Scientist: The target is a DUF2312 domain-containing protein from Hyphomicrobiales, possibly just one domain of it: MDKTTLLTLFTEARRRAEAGDLDIMAQYEIIRELEKQGLPSEKARAILARLIEAQDIDLAEMERLLDVMDQG

The starting binder is an antibody Fv: VH: EVQLQESGPSLVKPSQTLSLTCSVTGVSIHVKYHNWIRKFPGNKFEYMGYIIRSRELNYNPSLKSRISFTRDTSKNQFYLKLNSVTTEDTATYYCAIGLLLIWGAGTTVTVSS VL: DVVMTQSPVSLPVSLGDQASISCRSSQSLLDSDGDSYLHWFLQKPGQSPKLLIYKASNLLSGVPDRFSGSGSGTDFTFKISRVEAEDLGVYFCFQFVDEYYTFGGGTKLEIK

Co-folded model of the target and the binder:
Amino acid sequence: MDKTTLLTLFTEARRRAEAGDLDIMAQYEIIRELEKQGLPSEKARAILARLIEAQDIDLAEMERLLDVMDQG
Amino acid sequence: EVQLQESGPSLVKPSQTLSLTCSVTGVSIHVKYHNWIRKFPGNKFEYMGYIIRSRELNYNPSLKSRISFTRDTSKNQFYLKLNSVTTEDTATYYCAIGLLLIWGAGTTVTVSS
Amino acid sequence: DVVMTQSPVSLPVSLGDQASISCRSSQSLLDSDGDSYLHWFLQKPGQSPKLLIYKASNLLSGVPDRFSGSGSGTDFTFKISRVEAEDLGVYFCFQFVDEYYTFGGGTKLEIK
Repeated sequence: MDKTTLLTLFTEARRRAEAGDLDIMAQYEIIRELEKQGLPSEKARAILARLIEAQDIDLAEMERLLDVMDQG
Repeated sequence: EVQLQESGPSLVKPSQTLSLTCSVTGVSIHVKYHNWIRKFPGNKFEYMGYIIRSRELNYNPSLKSRISFTRDTSKNQFYLKLNSVTTEDTATYYCAIGLLLIWGAGTTVTVSS
Repeated sequence: DVVMTQSPVSLPVSLGDQASISCRSSQSLLDSDGDSYLHWFLQKPGQSPKLLIYKASNLLSGVPDRFSGSGSGTDFTFKISRVEAEDLGVYFCFQFVDEYYTFGGGTKLEIK
């Protein structure tokens, strides 16, 4: 796979990871508000865990592509 | 609530090694993209580098020979080590997580005899 | 490296004034998806930097709508429609399209 294709795939994974950051930041704010009010936050924290897992998929692809580019 | 706190010495002598810790609280290390940034006098931010998951690299080229990044997920911490410091390394040091940066409050380090 | 140039360096205002800050990049930040990957944050005295605007014009959740961003490619503008006391501090633009973050020099918003 040539370097231009690898950079394109990396940029796409980074773009998805950036969108994941925004979702995670929004979810932290929801949790912060619930806990400030003394309300249950378990379901909101479960959503956060799923968002973190989804972002980790994209970060893993970024990591893999960096390793590939370093070998070539 | 997610909080980042930098800790380490406020004063370091020239030629010594600067070691800083970023402690993350509120969740386990949940975002596996970890950054160190420093701010010089005059509001000049300089990116130092990052850790992505288990890969510990993307150094600022001007720092490459002197800098290393590590992480301890069991302590929910990540670390900066900067060797052979000079007065030009005097700055406020920030840790951050994520690609759009959630920042710590910063810790000021002075390099002076 | 992508050089980010901000102006002005200092922006004295009266409360209620409009504020406008310019950021220029040495390379286009426009991506193939049609978005420009330029972001803005604020650092108030003694506080952590806080993201305000991502991808040129999108307000982060919880950011007041008196803040706005515009621009594409290499030229970007950040505006506050009516400055409040809580808005004082130093505003920065930044980008990381090549995995290496670069930052503008900052614009200090202060009371004249």

What is the site like?

Colleague: It is helical, mixing charged residues such as Arg14, Arg15, Asp21, Asp56, Glu63 and Asp70 with hydrophobic ones such as Leu22, Met25, Leu59 and Leu66. Binder residues carry HC or LC, for heavy or light chain, and are numbered sequentially along each; unprefixed residues are the target's. All structures and outcomes here are computed, so experiments might disagree.

Scientist: How does binding shift, if at all, with HC Arg53→Gly?

Colleague: It is predicted to shift sharply downward. This CDR-H2 arginine forms salt bridges with Asp56 and Glu63 and lies against Leu59 and Ala60. Glycine offers neither charge nor bulk, probably explaining why no reliable complex emerges.

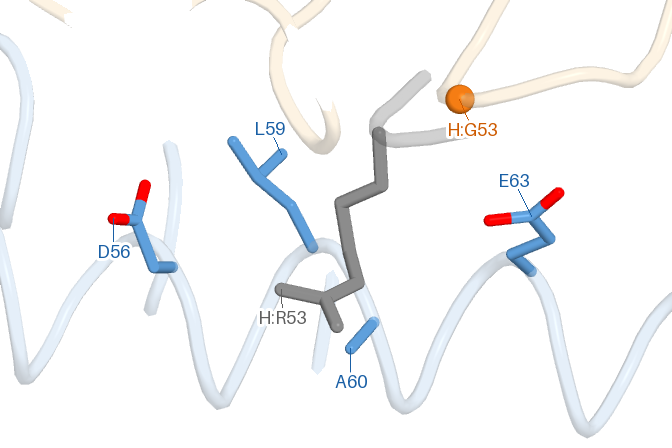
HC Arg53→Gly beside Asp56, Leu59, Ala60 and Glu63, with the old side chain gray, the new orange and target residues blue. In every panel, a dashed line is a polar contact in that particular model; the discussion ignores those that don't recur across predictions.

Scientist: Can I order HC Ser54→Leu + LC Asp31→Met + LC Tyr37→His without worrying about losing binding?

Colleague: No, predicted binding drops. HC Leu54 keeps the backbone hydrogen bond to Glu63 but lacks serine's side-chain bond. In CDR-L1, methionine gives up a salt bridge with Arg15, and histidine only grazes Glu18, where tyrosine rested. Any of these could contribute.

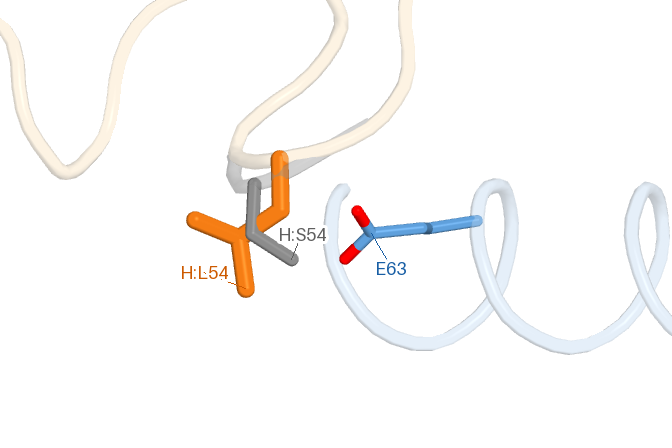
HC Ser54→Leu beside Glu63.

Scientist: Does HC Arg55→Asp + LC Leu60→Gln compromise recognition?

Colleague: Yes, severely in the prediction, which finds no dependable pose. HC Arg55 pairs with Asp67 and Asp70, which would likely repel aspartate. Glutamine also puts a polar group where CDR-L2 meets Met25.

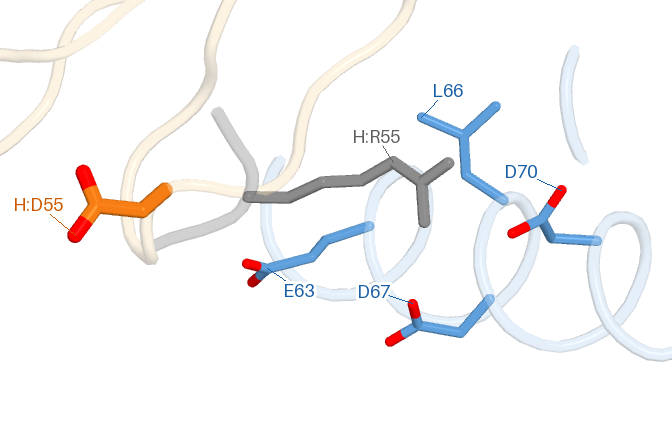
HC Arg55→Asp with Glu63, Leu66, Asp67 and Asp70.

Scientist: Could HC Gly98→Tyr + HC Ile102→Trp give a tighter hold?

Colleague: No, the modelled hold stays similar. In CDR-H3, tyrosine reaches Asp21, Ile24 and Met25, where glycine hardly touched the target. Tryptophan, though, loses most of isoleucine's contact with Met25, so the changes may cancel.

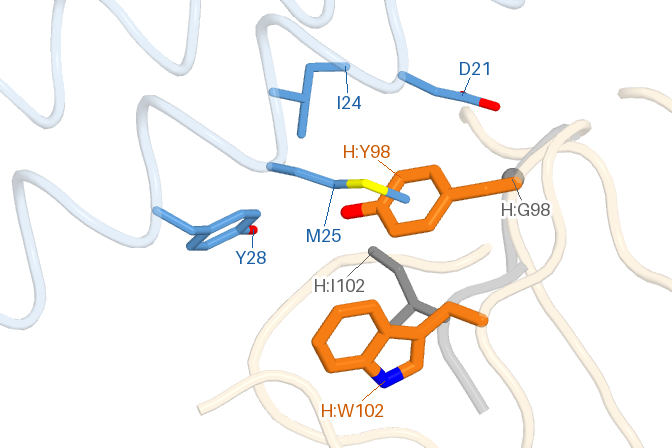
HC Gly98→Tyr + HC Ile102→Trp near Asp21, Ile24, Met25 and Tyr28.

Scientist: Label HC Ser54→Val as gain, loss or neutral.

Colleague: A large predicted loss. Serine bonds to Glu63 through backbone and side chain, while the valine mutant has no convincing placement. Its branched side chain may crowd or strain this part of CDR-H2.

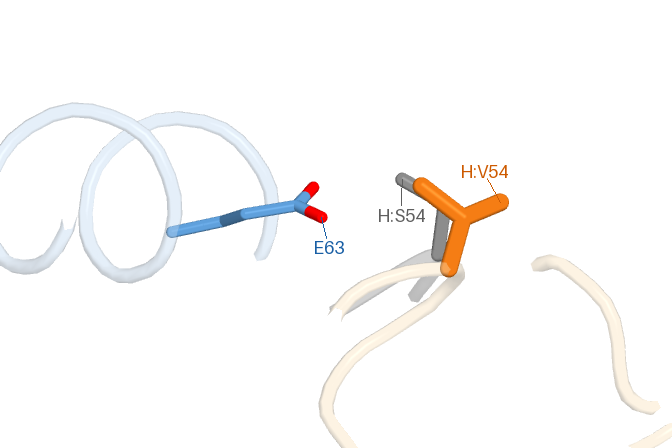
HC Ser54→Val next to Glu63.

Scientist: Gain, loss or no change from HC Tyr50→His + HC Arg55→Asn?

Colleague: A heavy predicted loss, leaving the pose uncertain. HC Tyr50 only brushes Leu66, so I suspect the asparagine, which cannot replace arginine's salt bridges with Asp67 and Asp70. The pairing prevents a firm verdict.

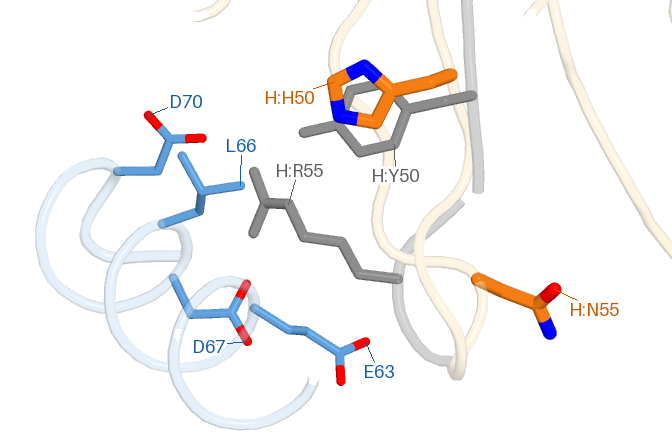
HC Tyr50→His + HC Arg55→Asn with Glu63, Leu66, Asp67 and Asp70.

Scientist: Which way does binding shift with LC Asp31→Ser + LC Tyr37→Leu + LC Glu99→Arg?

Colleague: Downward, as modelled. The CDR-L3 arginine trades glutamate's contact with Phe10 for one with Leu66 and a salt bridge to Asp70. But CDR-L1 again loses a salt bridge with Arg15 and most of its contact with Glu18, which may outweigh that.

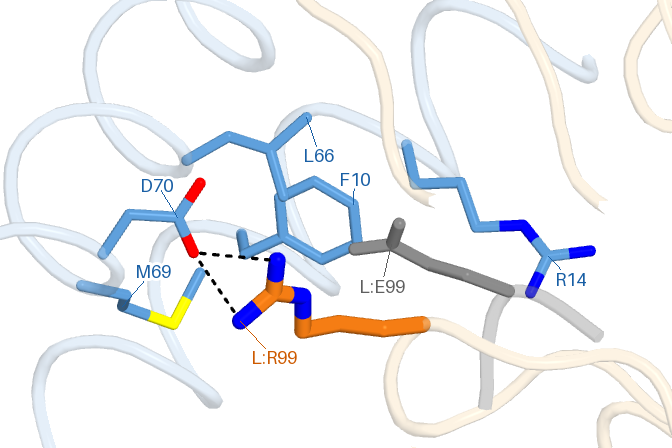
LC Glu99→Arg among Phe10, Arg14, Leu66 and Asp70.

Scientist: Can I order HC Tyr33→Ile without risking binding?

Colleague: Yes, binding is expected to improve, and this becomes the best design so far. Local contacts don't explain it, since isoleucine touches Leu59 less than tyrosine did. Perhaps CDR-H1 settles differently: HC Lys32 now pairs with Asp21 and HC Val31 meets Gln55, although HC Leu100 lets go of Asp21.

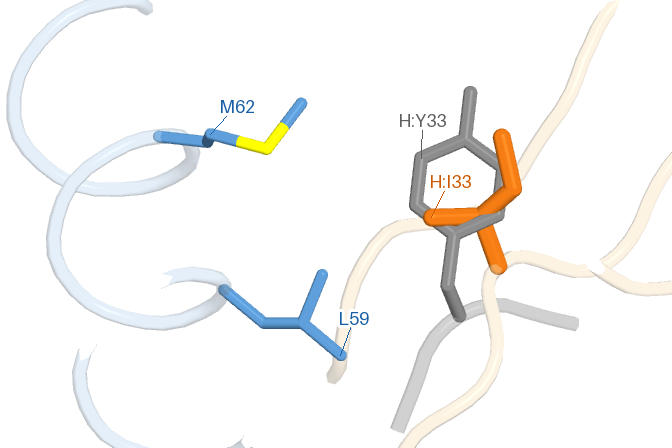
HC Tyr33→Ile near Leu59 and Met62.

Scientist: On that new background, does HC Ser54→Tyr + HC Ile102→Met compromise recognition?

Colleague: Yes, predicted recognition suffers. Methionine still rests on Met25, but tyrosine keeps only the backbone bond to Glu63, and HC Val31 leaves Gln55. Bulk at HC position 54 again looks unwelcome, though it isn't isolated here.

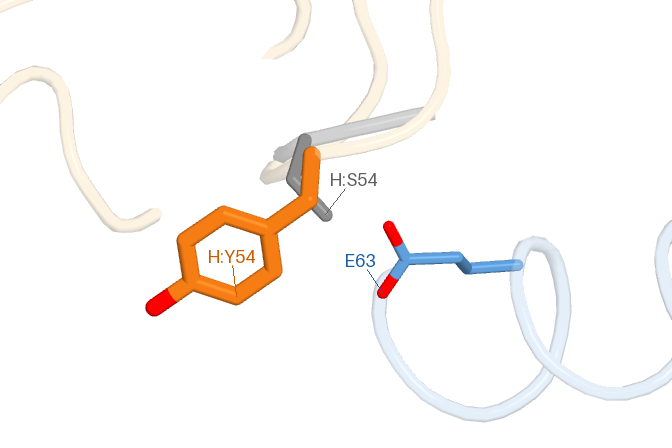
HC Ser54→Tyr beside Glu63.

Scientist: Could HC Ile52→Asp + HC Arg55→Lys + HC Leu99→His tighten the hold?

Colleague: No, the predicted hold is far looser, with no trustworthy pose. Aspartate puts a charge where isoleucine meets Leu59, Met62 and acidic Glu63. Lysine stays positive but bonds differently from arginine, and histidine replaces a leucine nestled against Arg14, Ala17 and Glu18. The blame cannot be divided.

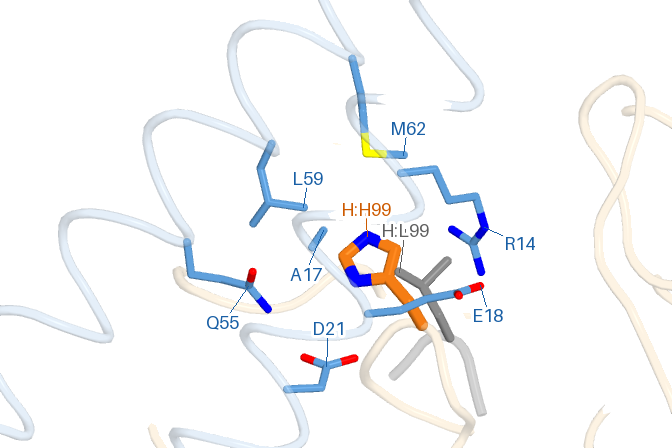
HC Leu99→His with Arg14, Ala17, Glu18 and Asp21.

Scientist: How would you label HC Arg53→Asp + HC Arg55→Tyr + LC Tyr54→Arg?

Colleague: As a large computed loss, without a credible complex. Both arginines facing the acidic stretch from Asp56 to Asp70 are gone, one turned into a likely repelling charge. A framework tyrosine lying on Leu22 also becomes charged.

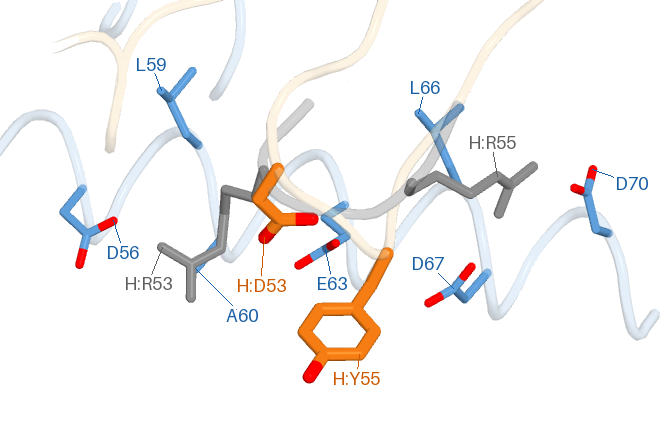
HC Arg53→Asp + HC Arg55→Tyr laid onto the earlier design's pose, near Asp56, Glu63, Asp67 and Asp70.

Scientist: Gain, loss or no change from HC Leu99→Asp + LC Leu60→Phe?

Colleague: A steep predicted loss. Aspartate pairs with Arg14 but sits close to negative Glu18, and leucine's contact with Ala17 and backbone bond to Asp21 vanish. This mixed-charge spot seems to suit a nonpolar residue. Phenylalanine makes no lasting contact, where leucine skimmed Leu22.

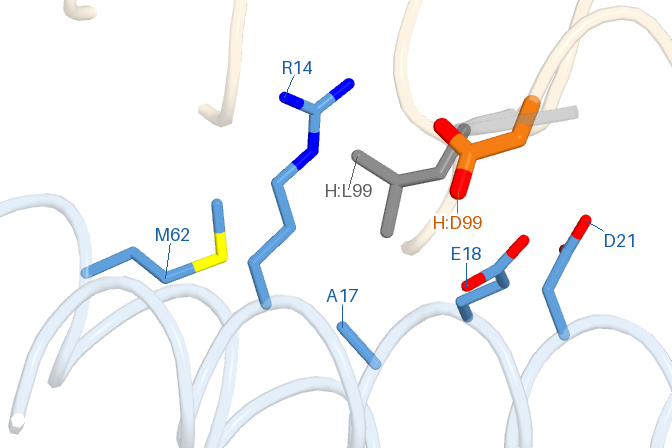
HC Leu99→Asp among Arg14, Ala17, Glu18 and Asp21.

Scientist: Does binding shift with HC Ile33→Ser + HC Leu100→Pro?

Colleague: It shifts far downward in the prediction. Serine loses a faint contact with Leu59, proline still meets Leu22, and HC Leu99 leaves Ala17. Such modest changes hardly explain the drop, though proline may distort CDR-H3.

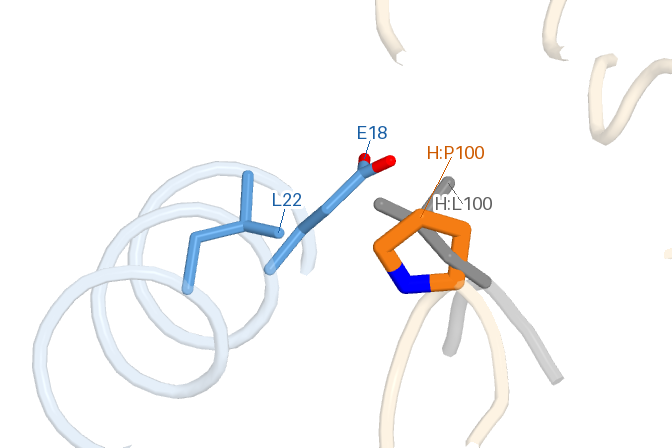
HC Leu100→Pro near Glu18 and Leu22.

Scientist: Can I safely order HC Lys32→Tyr + HC Arg53→Asn + HC Gly98→Arg?

Colleague: No, expect much weaker binding. HC Arg98 takes over the Asp21 salt bridge from HC Lys32. Asparagine hydrogen-bonds to Glu63 but lacks both salt bridges of HC Arg53, a plausible cause. The pose also moves, and CDR-H1 loses Tyr28, Ile52 and Gln55.

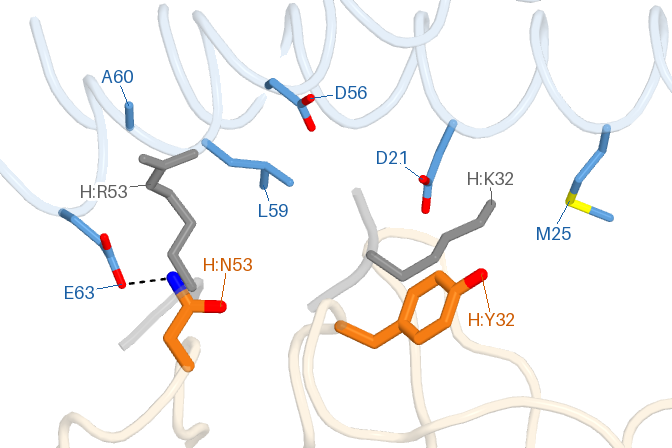
HC Lys32→Tyr + HC Arg53→Asn with Asp21, Asp56, Leu59 and Glu63.

Scientist: Does HC Ile52→Val + HC Glu56→Gly compromise recognition?

Colleague: No, predicted recognition improves, and both mutations enter the best design so far. Valine retains the contacts with Leu59, Met62 and Glu63. The glutamate had no stable partner, whereas glycine lightly touches Glu63 and Leu66. Removing negative charge near an acidic helix may help, even though HC Arg55 loses its Asp70 salt bridge.

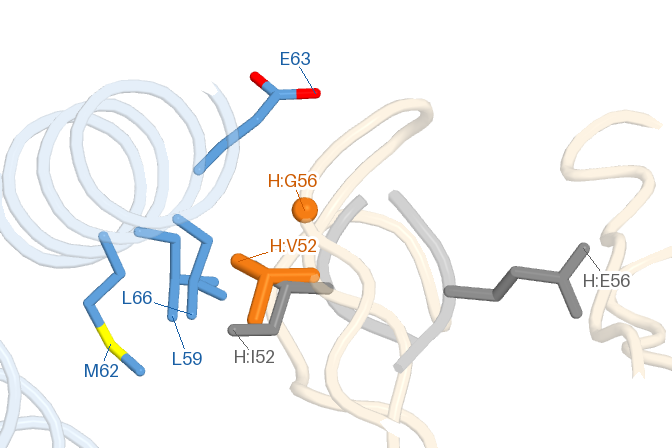
HC Ile52→Val + HC Glu56→Gly against Leu59, Met62, Glu63 and Leu66.

Scientist: Could HC Ser54→Gly + LC Asp98→Gln + LC Glu99→Arg give a tighter hold?

Colleague: Yes, a tighter predicted hold, so all three carry forward. Glycine keeps the backbone bond to Glu63, suggesting that small size matters more than serine's hydroxyl. In CDR-L3, two acids with only glancing contacts give way to glutamine against Leu7 and arginine against Phe10 and Leu66, paired with Asp70. That arginine appeared in a poorer mutant, but CDR-L1 is intact here. No single mutation can claim the gain.

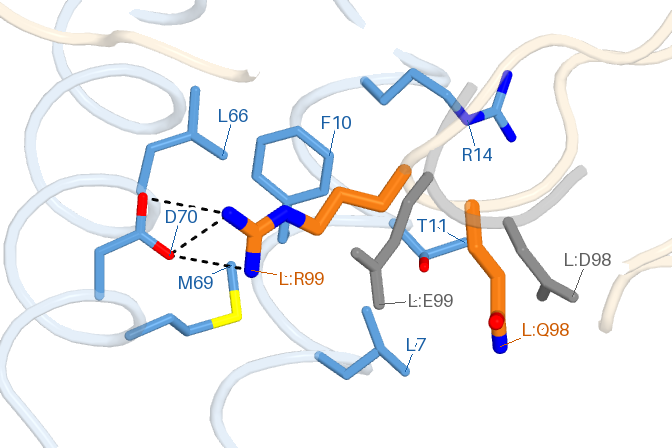
LC Asp98→Gln + LC Glu99→Arg near Leu7, Phe10, Leu66 and Asp70.

Scientist: Is HC Lys32→Phe + HC Asn58→Asp a gain, a loss or neutral?

Colleague: Neutral in the prediction, so neither is kept. Phenylalanine exchanges the Asp21 salt bridge for packing against Asp21, Ile24 and Met25, apparently an even trade. In CDR-H2, aspartate touches Leu66 as asparagine did.

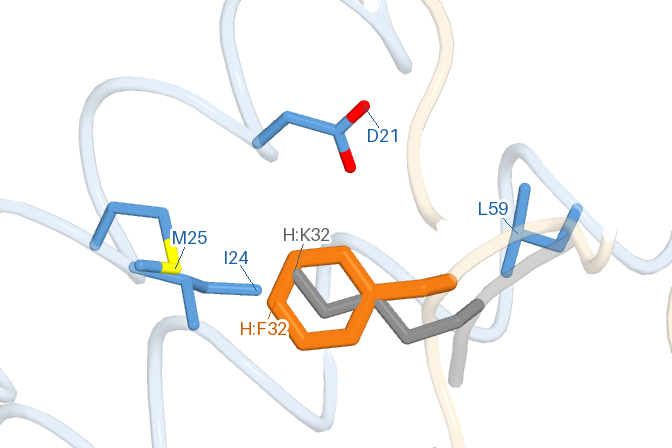
HC Lys32→Phe with Asp21, Ile24 and Met25.

Scientist: Which design is best overall?

Colleague: The one with HC Tyr33→Ile + HC Ile52→Val + HC Ser54→Gly + HC Glu56→Gly + LC Asp98→Gln + LC Glu99→Arg. It is predicted to bind far better than the start, with a confidently modelled interface: VH: EVQLQESGPSLVKPSQTLSLTCSVTGVSIHVKIHNWIRKFPGNKFEYMGYIVRGRGLNYNPSLKSRISFTRDTSKNQFYLKLNSVTTEDTATYYCAIGLLLIWGAGTTVTVSS VL: DVVMTQSPVSLPVSLGDQASISCRSSQSLLDSDGDSYLHWFLQKPGQSPKLLIYKASNLLSGVPDRFSGSGSGTDFTFKISRVEAEDLGVYFCFQFVQRYYTFGGGTKLEIK

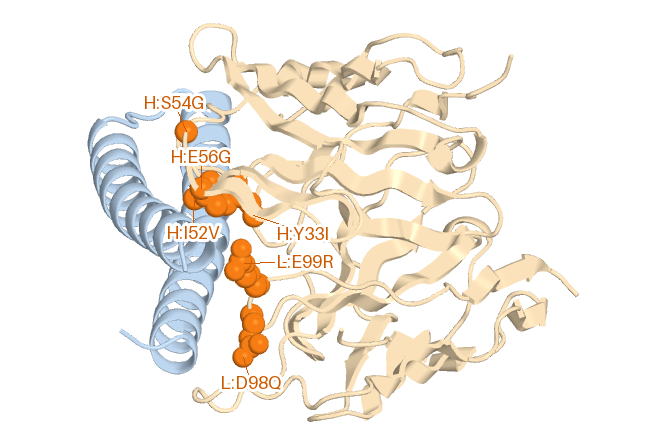
The final complex, target pale blue and binder pale orange, with side chains that differ from the start as orange spheres.

Scientist: So what does this target want from a binder?

Colleague: The predictions favor positive charge facing its acidic helix: HC Arg53 at Asp56 and Glu63, HC Arg55 beside it, and probably LC Arg99 at Asp70. The basic patch, Arg14 and Arg15, suits LC Asp31 and LC Asp33, with LC Tyr37 alongside. Nonpolar side chains fit at HC position 52, against Leu59 and Met62, and HC positions 99 and 100, against Ala17 and Leu22. Isoleucine beats tyrosine at HC position 33, and HC position 54 does best small.

They disfavor replacing either CDR-H2 arginine, adding acids at HC positions 52 or 99, bulk at HC position 54 and proline at HC position 100. Much of that comes from combined mutations, so the clearest evidence concerns HC positions 33, 53 and 54.